Target, a DUF1830 domain-containing protein from Pleurocapsales (possibly a single domain of it): MPLNEQVVIDQTVNNMLCYYVNSTSKTQLIQVTDDLKVYWKKIVFPQQRILFEAVPEFKLEIQNNQPENIRVTKTILCQKLKVN

Starting binder, a nanobody (VHH): QVQLVQSGGGLVQAGGSLRLSCAASVRLSDIAIMGWYRQAPGKQRELVADIYNHGNPRYADSGKGRFTISRDNAKNTVYLQMNRLKPEDTAVYYCHAEFLSEGGEEAWGQGTQVTVSS

Predicted starting complex, target first:
Amino acid sequence: MPLNEQVVIDQTVNNMLCYYVNSTSKTQLIQVTDDLKVYWKKIVFPQQRILFEAVPEFKLEIQNNQPENIRVTKTILCQKLKVN
Amino acid sequence: QVQLVQSGGGLVQAGGSLRLSCAASVRLSDIAIMGWYRQAPGKQRELVADIYNHGNPRYADSGKGRFTISRDNAKNTVYLQMNRLKPEDTAVYYCHAEFLSEGGEEAWGQGTQVTVSS
Repeated sequence: MPLNEQVVIDQTVNNMLCYYVNSTSKTQLIQVTDDLKVYWKKIVFPQQRILFEAVPEFKLEIQNNQPENIRVTKTILCQKLKVN
Repeated sequence: QVQLVQSGGGLVQAGGSLRLSCAASVRLSDIAIMGWYRQAPGKQRELVADIYNHGNPRYADSGKGRFTISRDNAKNTVYLQMNRLKPEDTAVYYCHAEFLSEGGEEAWGQGTQVTVSS
């Protein structure tokens, strides 16, 4: 029932539509987290735009592109990424 | 699962033109962002053009003025018209779709080789 879990999560949280663009010249590895778990990760190429749903308290974290030494280099509160 | 089926690549002499096509297995109105990316050997994949849900195209500087992205909603197909091609345009070109979803769901086409000879 993994699809039902995602639907239930959407119905039980105050999801908002978020927008992010990688405005740098470097490929980014990003993740969305609530400080307890990572909900998803994505590779975002230079100038790539993405749309995603998140609750305001979630954080979009940008990691360095070094898998052997992963560090979060920037954190953005998803509330700041809200569309409209 | 959404599928993007690409066609239209190939070998062309410098100064020539190609039209790339990308047919989606869903209606284009269900896709928030569609676009084209390219990757040359040894380089990162980079944006060529995309269309956000307002229908206004955006172009990378490398192809601005030479490339045109367009949609045919009846055929669920996005096109990239490439004119005045240069050897520097040689790359694998990828169609890309971004959906409105938790987790940033996306689809990529399989890629098509474009080779521009001098």

The site consists mainly of target strand residues, including Lys42 and the stretch from Gln47 to Glu53, with adjoining loop residues such as Thr27 and Phe45. The nanobody meets it with all three CDRs and part of its framework. Numbering is sequential along each chain and follows no antibody scheme. All structures and binding changes described here are computational predictions, not observations.

## Design 1: position 98

Substituting binder glutamate 98 to asparagine, in CDR3, is predicted to be helpful. The glutamate forms a salt bridge with target Lys42 and packs against Ile50, whereas the asparagine hydrogen-bonds to the backbone of target Leu51. Binder Ile33 also gains contact with target Ile50. A short, neutral amide may suit this strand better than a charged group does. This design becomes the incumbent, the best so far and the basis for the next substitution.

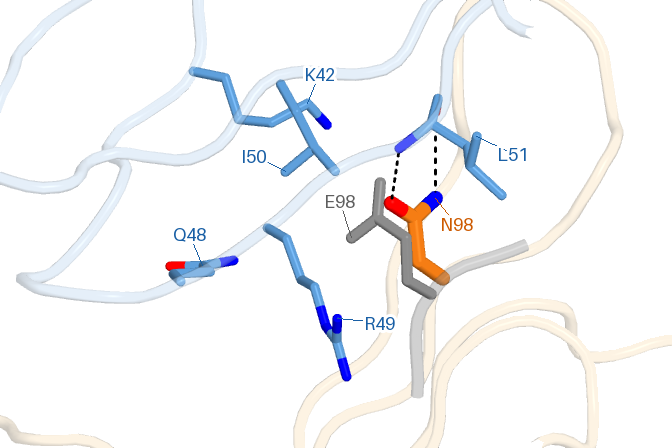
Glutamate 98 to asparagine near target Lys42, Ile50 and Leu51, with the old side chain gray, the new one orange and target residues blue. These views use one predicted model apiece and draw its polar contacts as dashes; a bond that most other predictions lack is treated as absent in the text.

## Design 2: position 98

With binder asparagine 98 to tryptophan, the design ranks worse. The indole packs on target Lys42 and Ile50, and the bond to the Leu51 backbone survives, but binder His96 and Glu106 lose their hydrogen bonds to target Gln48. The large ring may unsettle its neighbors. Asn98 stays.

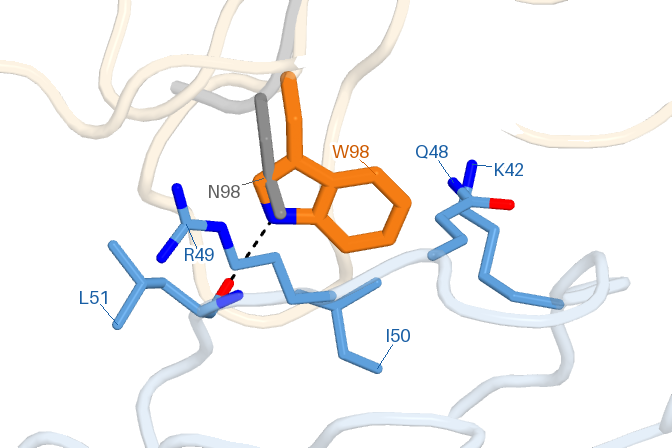
Asparagine 98 to tryptophan beside target Lys42, Gln48, Ile50 and Leu51.

## Design 3: positions 58 and 96

Binder arginine 58 to aspartate, together with histidine 96 to threonine, ranks far worse. In the incumbent, Arg58 of CDR2 hydrogen-bonds to the target Gln47 backbone and lies against Arg49 despite their like charges, while His96 bonds to target Gln48. The variant has no reliable modelled placement. Both shorter side chains may fail to reach their partners, but their effects cannot be separated. Neither is kept.

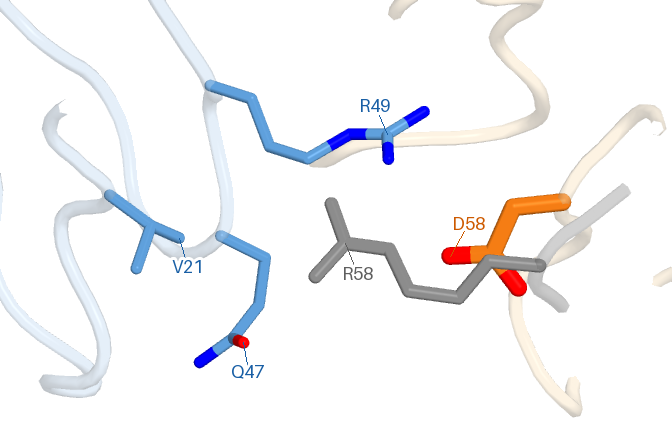
Arginine 58 to aspartate near target Gln47 and Arg49.

## Design 4: positions 52 and 100

Computed binding goes up with binder tyrosine 52 to phenylalanine and leucine 100 to alanine. The CDR2 ring still rests on target Tyr19, Arg49 and Leu51 without its hydroxyl. In CDR3, Ala100 keeps contact with target Leu51 but gives up Leu17, and the backbones of binder Glu102 and Gly103 gain hydrogen bonds to target Trp40 and Lys42, respectively. The loop may settle more comfortably, although neither substitution can be credited alone. Both enter the incumbent.

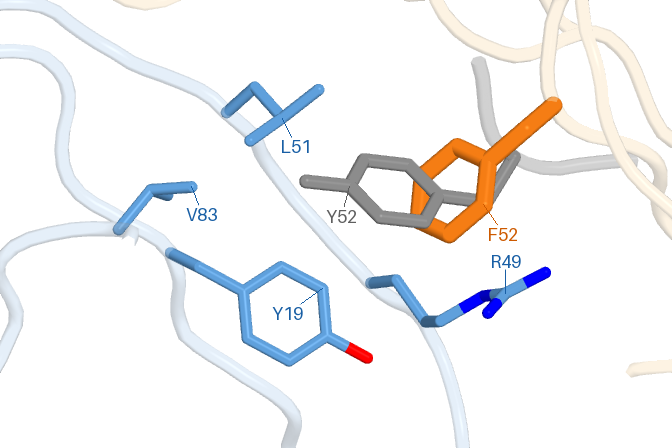
Tyrosine 52 to phenylalanine against target Tyr19, Arg49 and Leu51.

## Design 5: position 50

Binder aspartate 50 to tryptophan gives a far poorer predicted binder. The CDR2 aspartate forms a salt bridge with target Arg49, and the variant cannot be positioned on the target with confidence. Losing the countercharge, adding a bulky ring, or both could be responsible. Asp50 is retained.

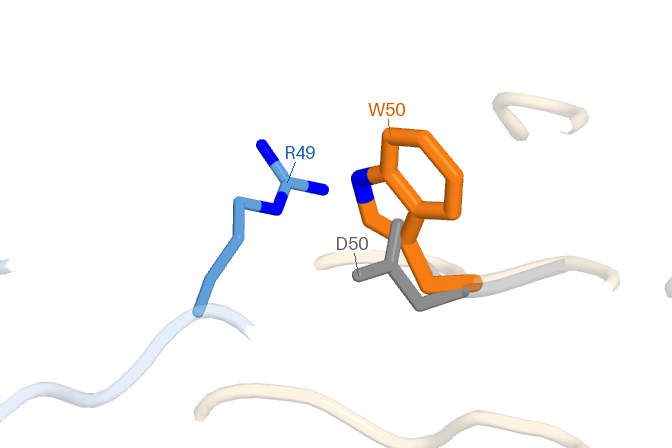
Aspartate 50 to tryptophan near target Arg49, with the variant laid onto the earlier design's pose.

## Design 6: positions 101 and 102

Combining binder serine 101 to lysine with glutamate 102 to glycine leaves the ranking about the same. Position 101 loses its main-chain pairing with target Glu53, which binder Ala100 and Gly102 take over. Position 102 no longer bonds to target Trp40, and the bonds from binder His96 and Glu106 to target Gln48 disappear. Gains and losses apparently balance, and the incumbent stands.

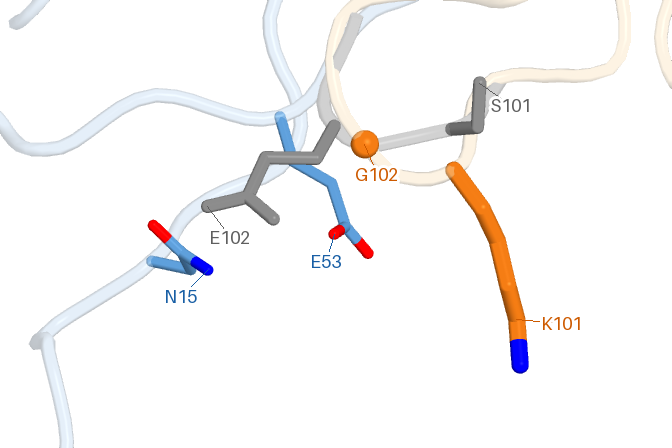
Serine 101 to lysine and glutamate 102 to glycine near target Asn15 and Glu53.

## Design 7: position 51

Binder isoleucine 51 to glutamate is predicted to be harmless, though not helpful. Either CDR2 residue only grazes target Arg49, so the added negative charge forms no salt bridge. Ile51 remains.

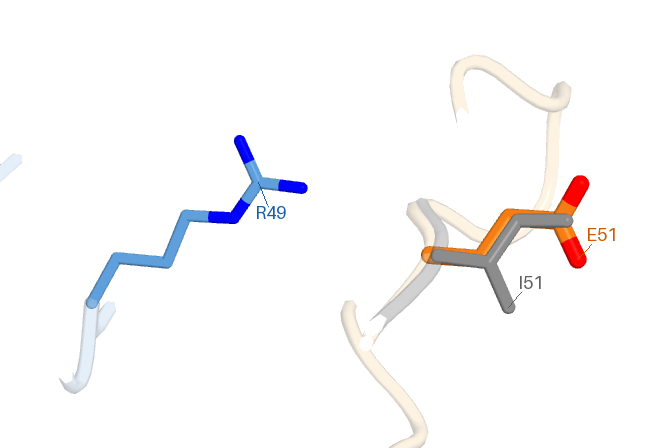
Isoleucine 51 to glutamate near target Arg49.

## Design 8: position 101

On its own, binder serine 101 to lysine leaves computed binding essentially unchanged. The lysine hardly meets target Glu53 despite the opposite charge, and the backbone pairing passes to binder Ala100. CDR3 also loses hydrogen bonds to target Trp40, Lys42 and Gln48, without evident cost. The serine is kept.

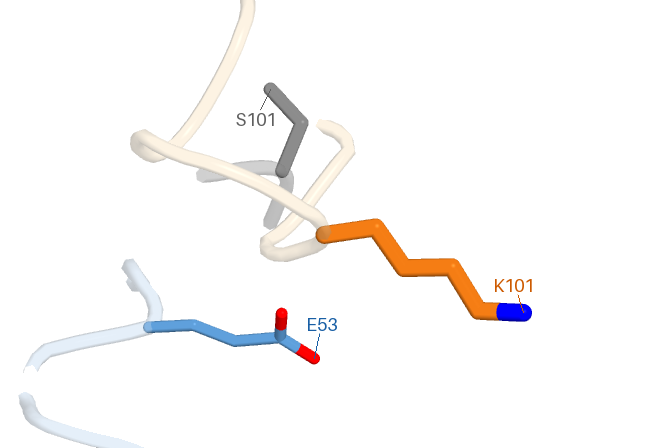
Serine 101 to lysine beside target Glu53.

## Design 9: positions 52 and 103

The design carrying binder phenylalanine 52 to asparagine and glycine 103 to alanine underperforms in silico. Where the ring covers target Tyr19, Arg49 and Leu51, the asparagine merely brushes Arg49. Ala103 preserves the backbone bond to target Lys42 and adds packing on Trp40. The lost aromatic surface is the likelier cause, though the pair does not isolate it. Both are discarded.

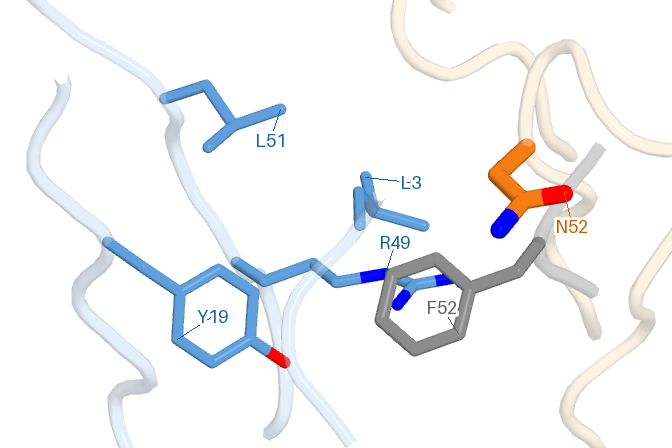
Phenylalanine 52 to asparagine near target Tyr19, Arg49 and Leu51.

## Design 10: position 106

Binder glutamate 106 to aspartate ranks level with the incumbent. The shorter CDR3 acid exchanges a hydrogen bond to target Gln48 for a salt bridge with Lys42, while binder Gly103 loses its backbone bond to that lysine. The trade appears even, and Glu106 stays.

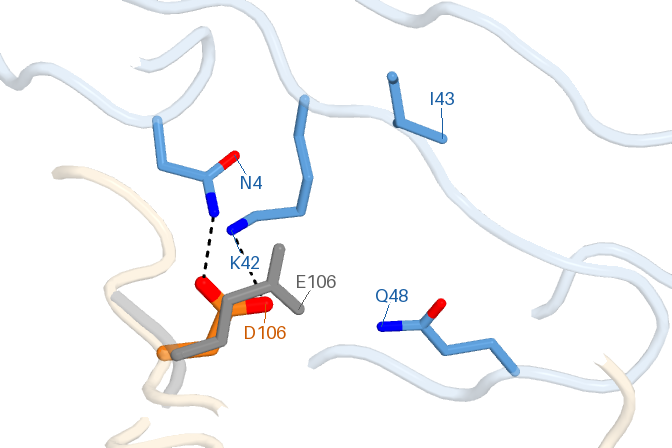
Glutamate 106 to aspartate near target Lys42 and Gln48.

## Design 11: position 102

Binder glutamate 102 to methionine outperforms the incumbent in silico. The backbone bond to target Trp40 persists, and the side chain now packs on target Asn15, Glu53, Ala54 and Phe58. Binder Ala32 also reaches target Leu51. A flexible, nonpolar chain plausibly fits this patch better than an acid near Glu53, enough to outweigh lost CDR3 hydrogen bonds to target Gln48 and Lys42. Met102 is carried forward.

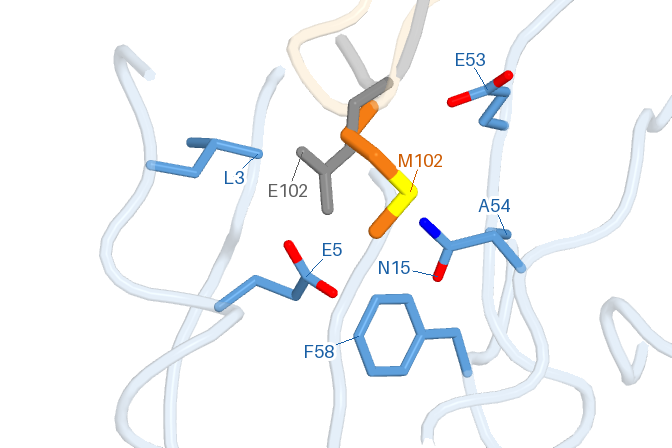
Glutamate 102 to methionine among target Asn15, Glu53, Ala54 and Phe58.

## Design 12: position 103

Computed binding holds steady with binder glycine 103 to arginine. Like the glycine, the arginine makes only glancing contact with target Trp40, and binder Met102 loses its backbone bond to that residue. The long side chain finds no real partner and is not adopted.

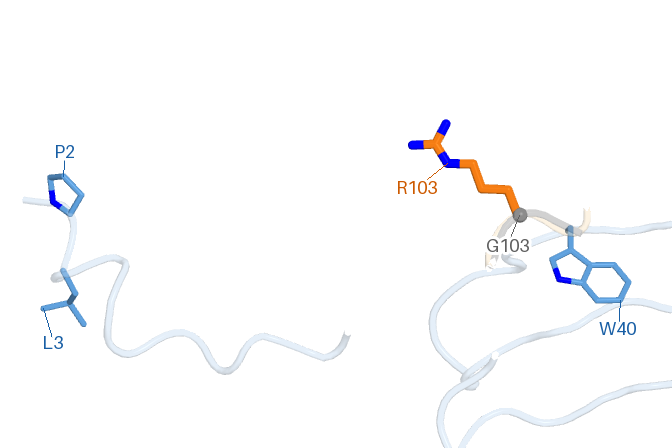
Glycine 103 to arginine near target Pro2, Leu3 and Trp40.

## Design 13: positions 103 and 104

Pairing binder glycine 103 to arginine with glycine 104 to alanine is predicted to be neutral. Arg103 skims target Trp40 and Lys42, while Ala104 packs on both and keeps the backbone bond to Lys42. Binder Met102 loses contact with target Ala54, perhaps offsetting that gain. Both glycines remain.

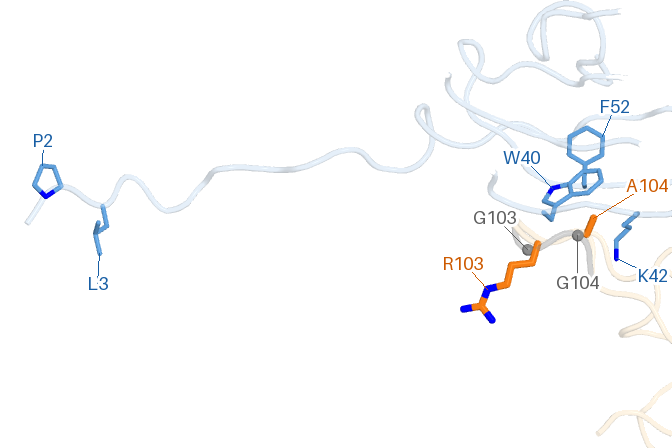
Glycine 103 to arginine and glycine 104 to alanine near target Trp40 and Lys42.

## Design 14: position 104

Binder glycine 104 to alanine alone ranks about the same as the incumbent. Its methyl group touches target Trp40, and the backbone bond to Lys42 is intact. There seems to be room for a methyl but little reward, so it is not kept.

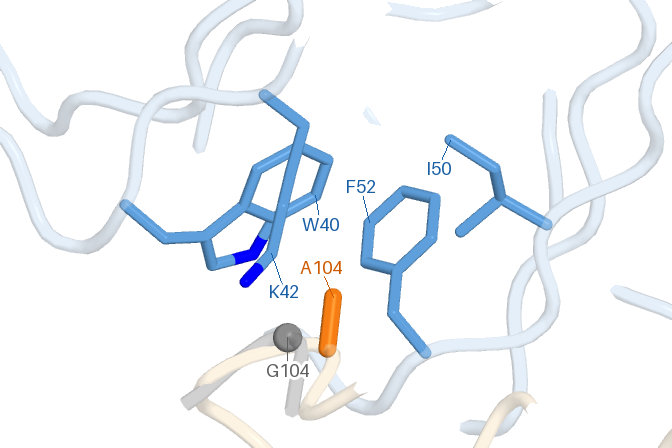
Glycine 104 to alanine beside target Trp40, Lys42 and Phe52.

## Design 15: positions 53 and 104

Binder asparagine 53 to serine plus glycine 104 to alanine yields an equivalent predicted binder. Neither residue at CDR2 position 53 has a persistent target contact. Ala104 packs on target Trp40 and Lys42 and retains its backbone bond, while binder Met102 slips off target Ala54. The incumbent is unchanged.

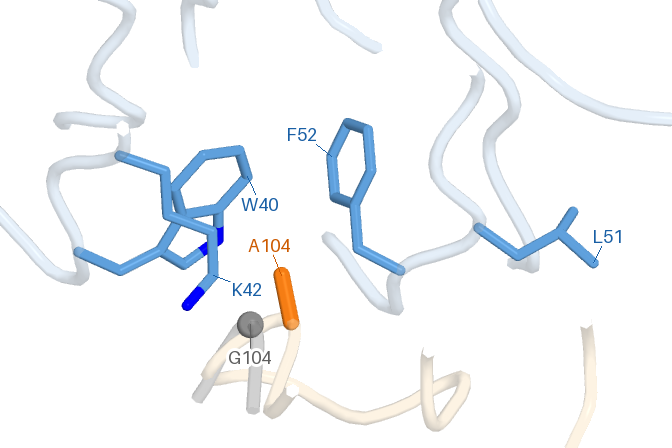
Glycine 104 to alanine near target Trp40, Lys42 and Leu51.

## Design 16: positions 104 and 106

Together, binder glycine 104 to alanine and glutamate 106 to aspartate scarcely move the ranking. Asp106 adds a salt bridge with target Lys42, but position 104 loses its backbone bond there. The binder's backbone bonds to target Glu53 shift from Ser101 to Ala100 and Met102, and Met102 releases target Trp40. CDR3 seems to have several comparable arrangements. Neither substitution is retained.

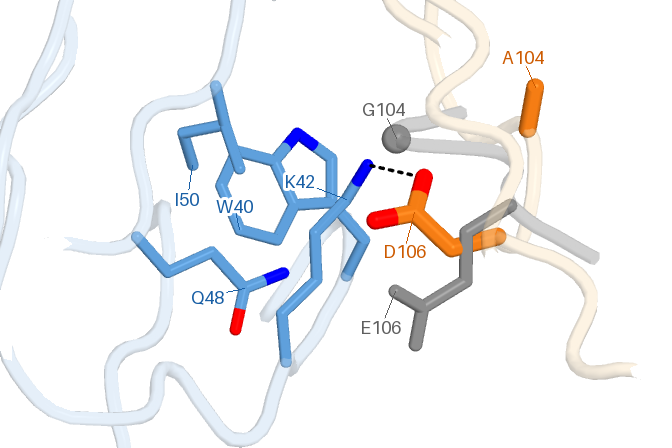
Glycine 104 to alanine and glutamate 106 to aspartate near target Trp40, Lys42 and Gln48.

## Design 17: position 105

Binder glutamate 105 to aspartate makes no clear difference in silico. Both acids sit at the margin of target Lys42, so side-chain length probably matters little. Framework Gln44 of the binder loses contact with target Pro46, a change with no obvious local explanation. Glu105 stays.

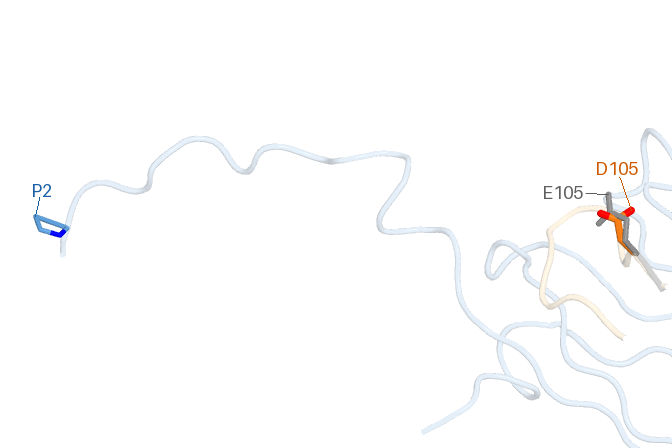
Glutamate 105 to aspartate near target Pro2.

## Design 18: positions 103 and 106

With binder glycine 103 to arginine and glutamate 106 to aspartate, computed binding is about the same. Position 103 remains peripheral to target Trp40, and position 106 switches from packing on target Lys42 to a salt bridge with it. That ion pair again brings no predicted advantage, and the incumbent stands.

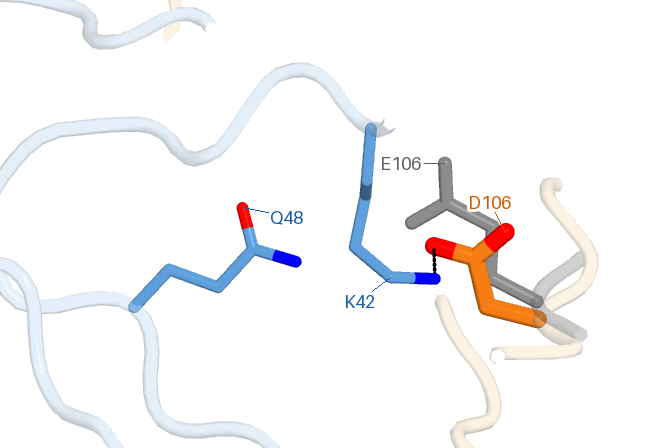
Glutamate 106 to aspartate beside target Lys42 and Gln48.

## Design 19: position 102

Computed binding goes down with binder methionine 102 to histidine. The histidine only brushes target Glu53, giving up the packing on Asn15, Ala54 and Phe58 and the backbone bond to Trp40. Binder Ala32 and Asn98 also lose packing on target Leu51 and Ile50, respectively. A rigid, polar ring probably cannot follow this surface as methionine does. Met102 is retained.

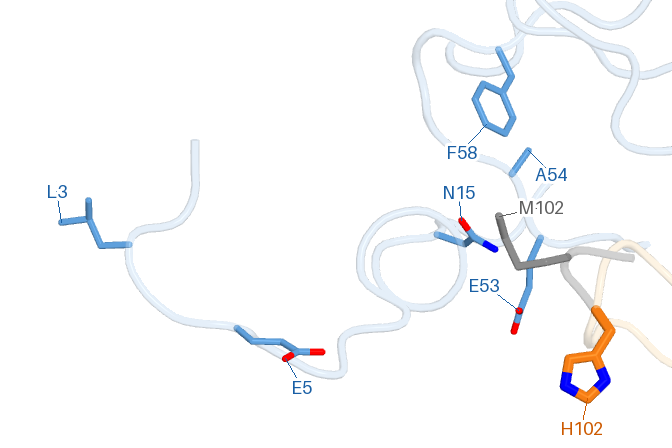
Methionine 102 to histidine near target Asn15, Glu53, Ala54 and Phe58.

## The resulting binder

The best overall is design 11, which ranks far better than the starting nanobody and has a confidently predicted interface. It carries tyrosine 52 to phenylalanine, glutamate 98 to asparagine, leucine 100 to alanine and glutamate 102 to methionine.

Final sequence: QVQLVQSGGGLVQAGGSLRLSCAASVRLSDIAIMGWYRQAPGKQRELVADIFNHGNPRYADSGKGRFTISRDNAKNTVYLQMNRLKPEDTAVYYCHANFASMGGEEAWGQGTQVTVSS

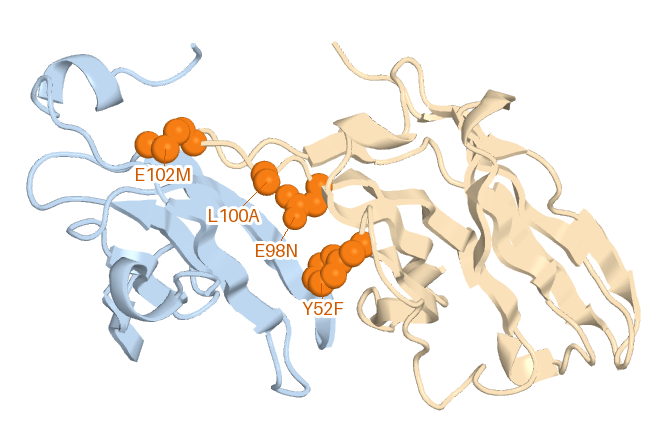
The whole final complex, with the target pale blue, the binder pale orange and side chains that differ from the start as orange spheres.

The predictions favor a binder that surrounds the target strand from Gln47 to Glu53. On the binder, this means an acid at position 50 facing target Arg49, an aromatic ring at 52 over target Tyr19 and Leu51, and a small amide at 98 bonding to the strand's backbone. Position 102 does best with a flexible, nonpolar side chain reaching target Ala54 and Phe58. Alanine serves at 100, though it is tested only alongside Phe52. Binder Ile33 and framework residues Tyr37, Gln44, Arg45, Leu47 and Trp108 add contacts but are never varied.

The substitutions tried at binder positions 51, 53, 101 and 103 to 106 offer no predicted gain, even when they add a salt bridge to target Lys42. The predictions argue against tryptophan at 50 or 98, histidine at 102, asparagine at 52 combined with alanine at 103, and replacing Arg58 and His96 together with aspartate and threonine.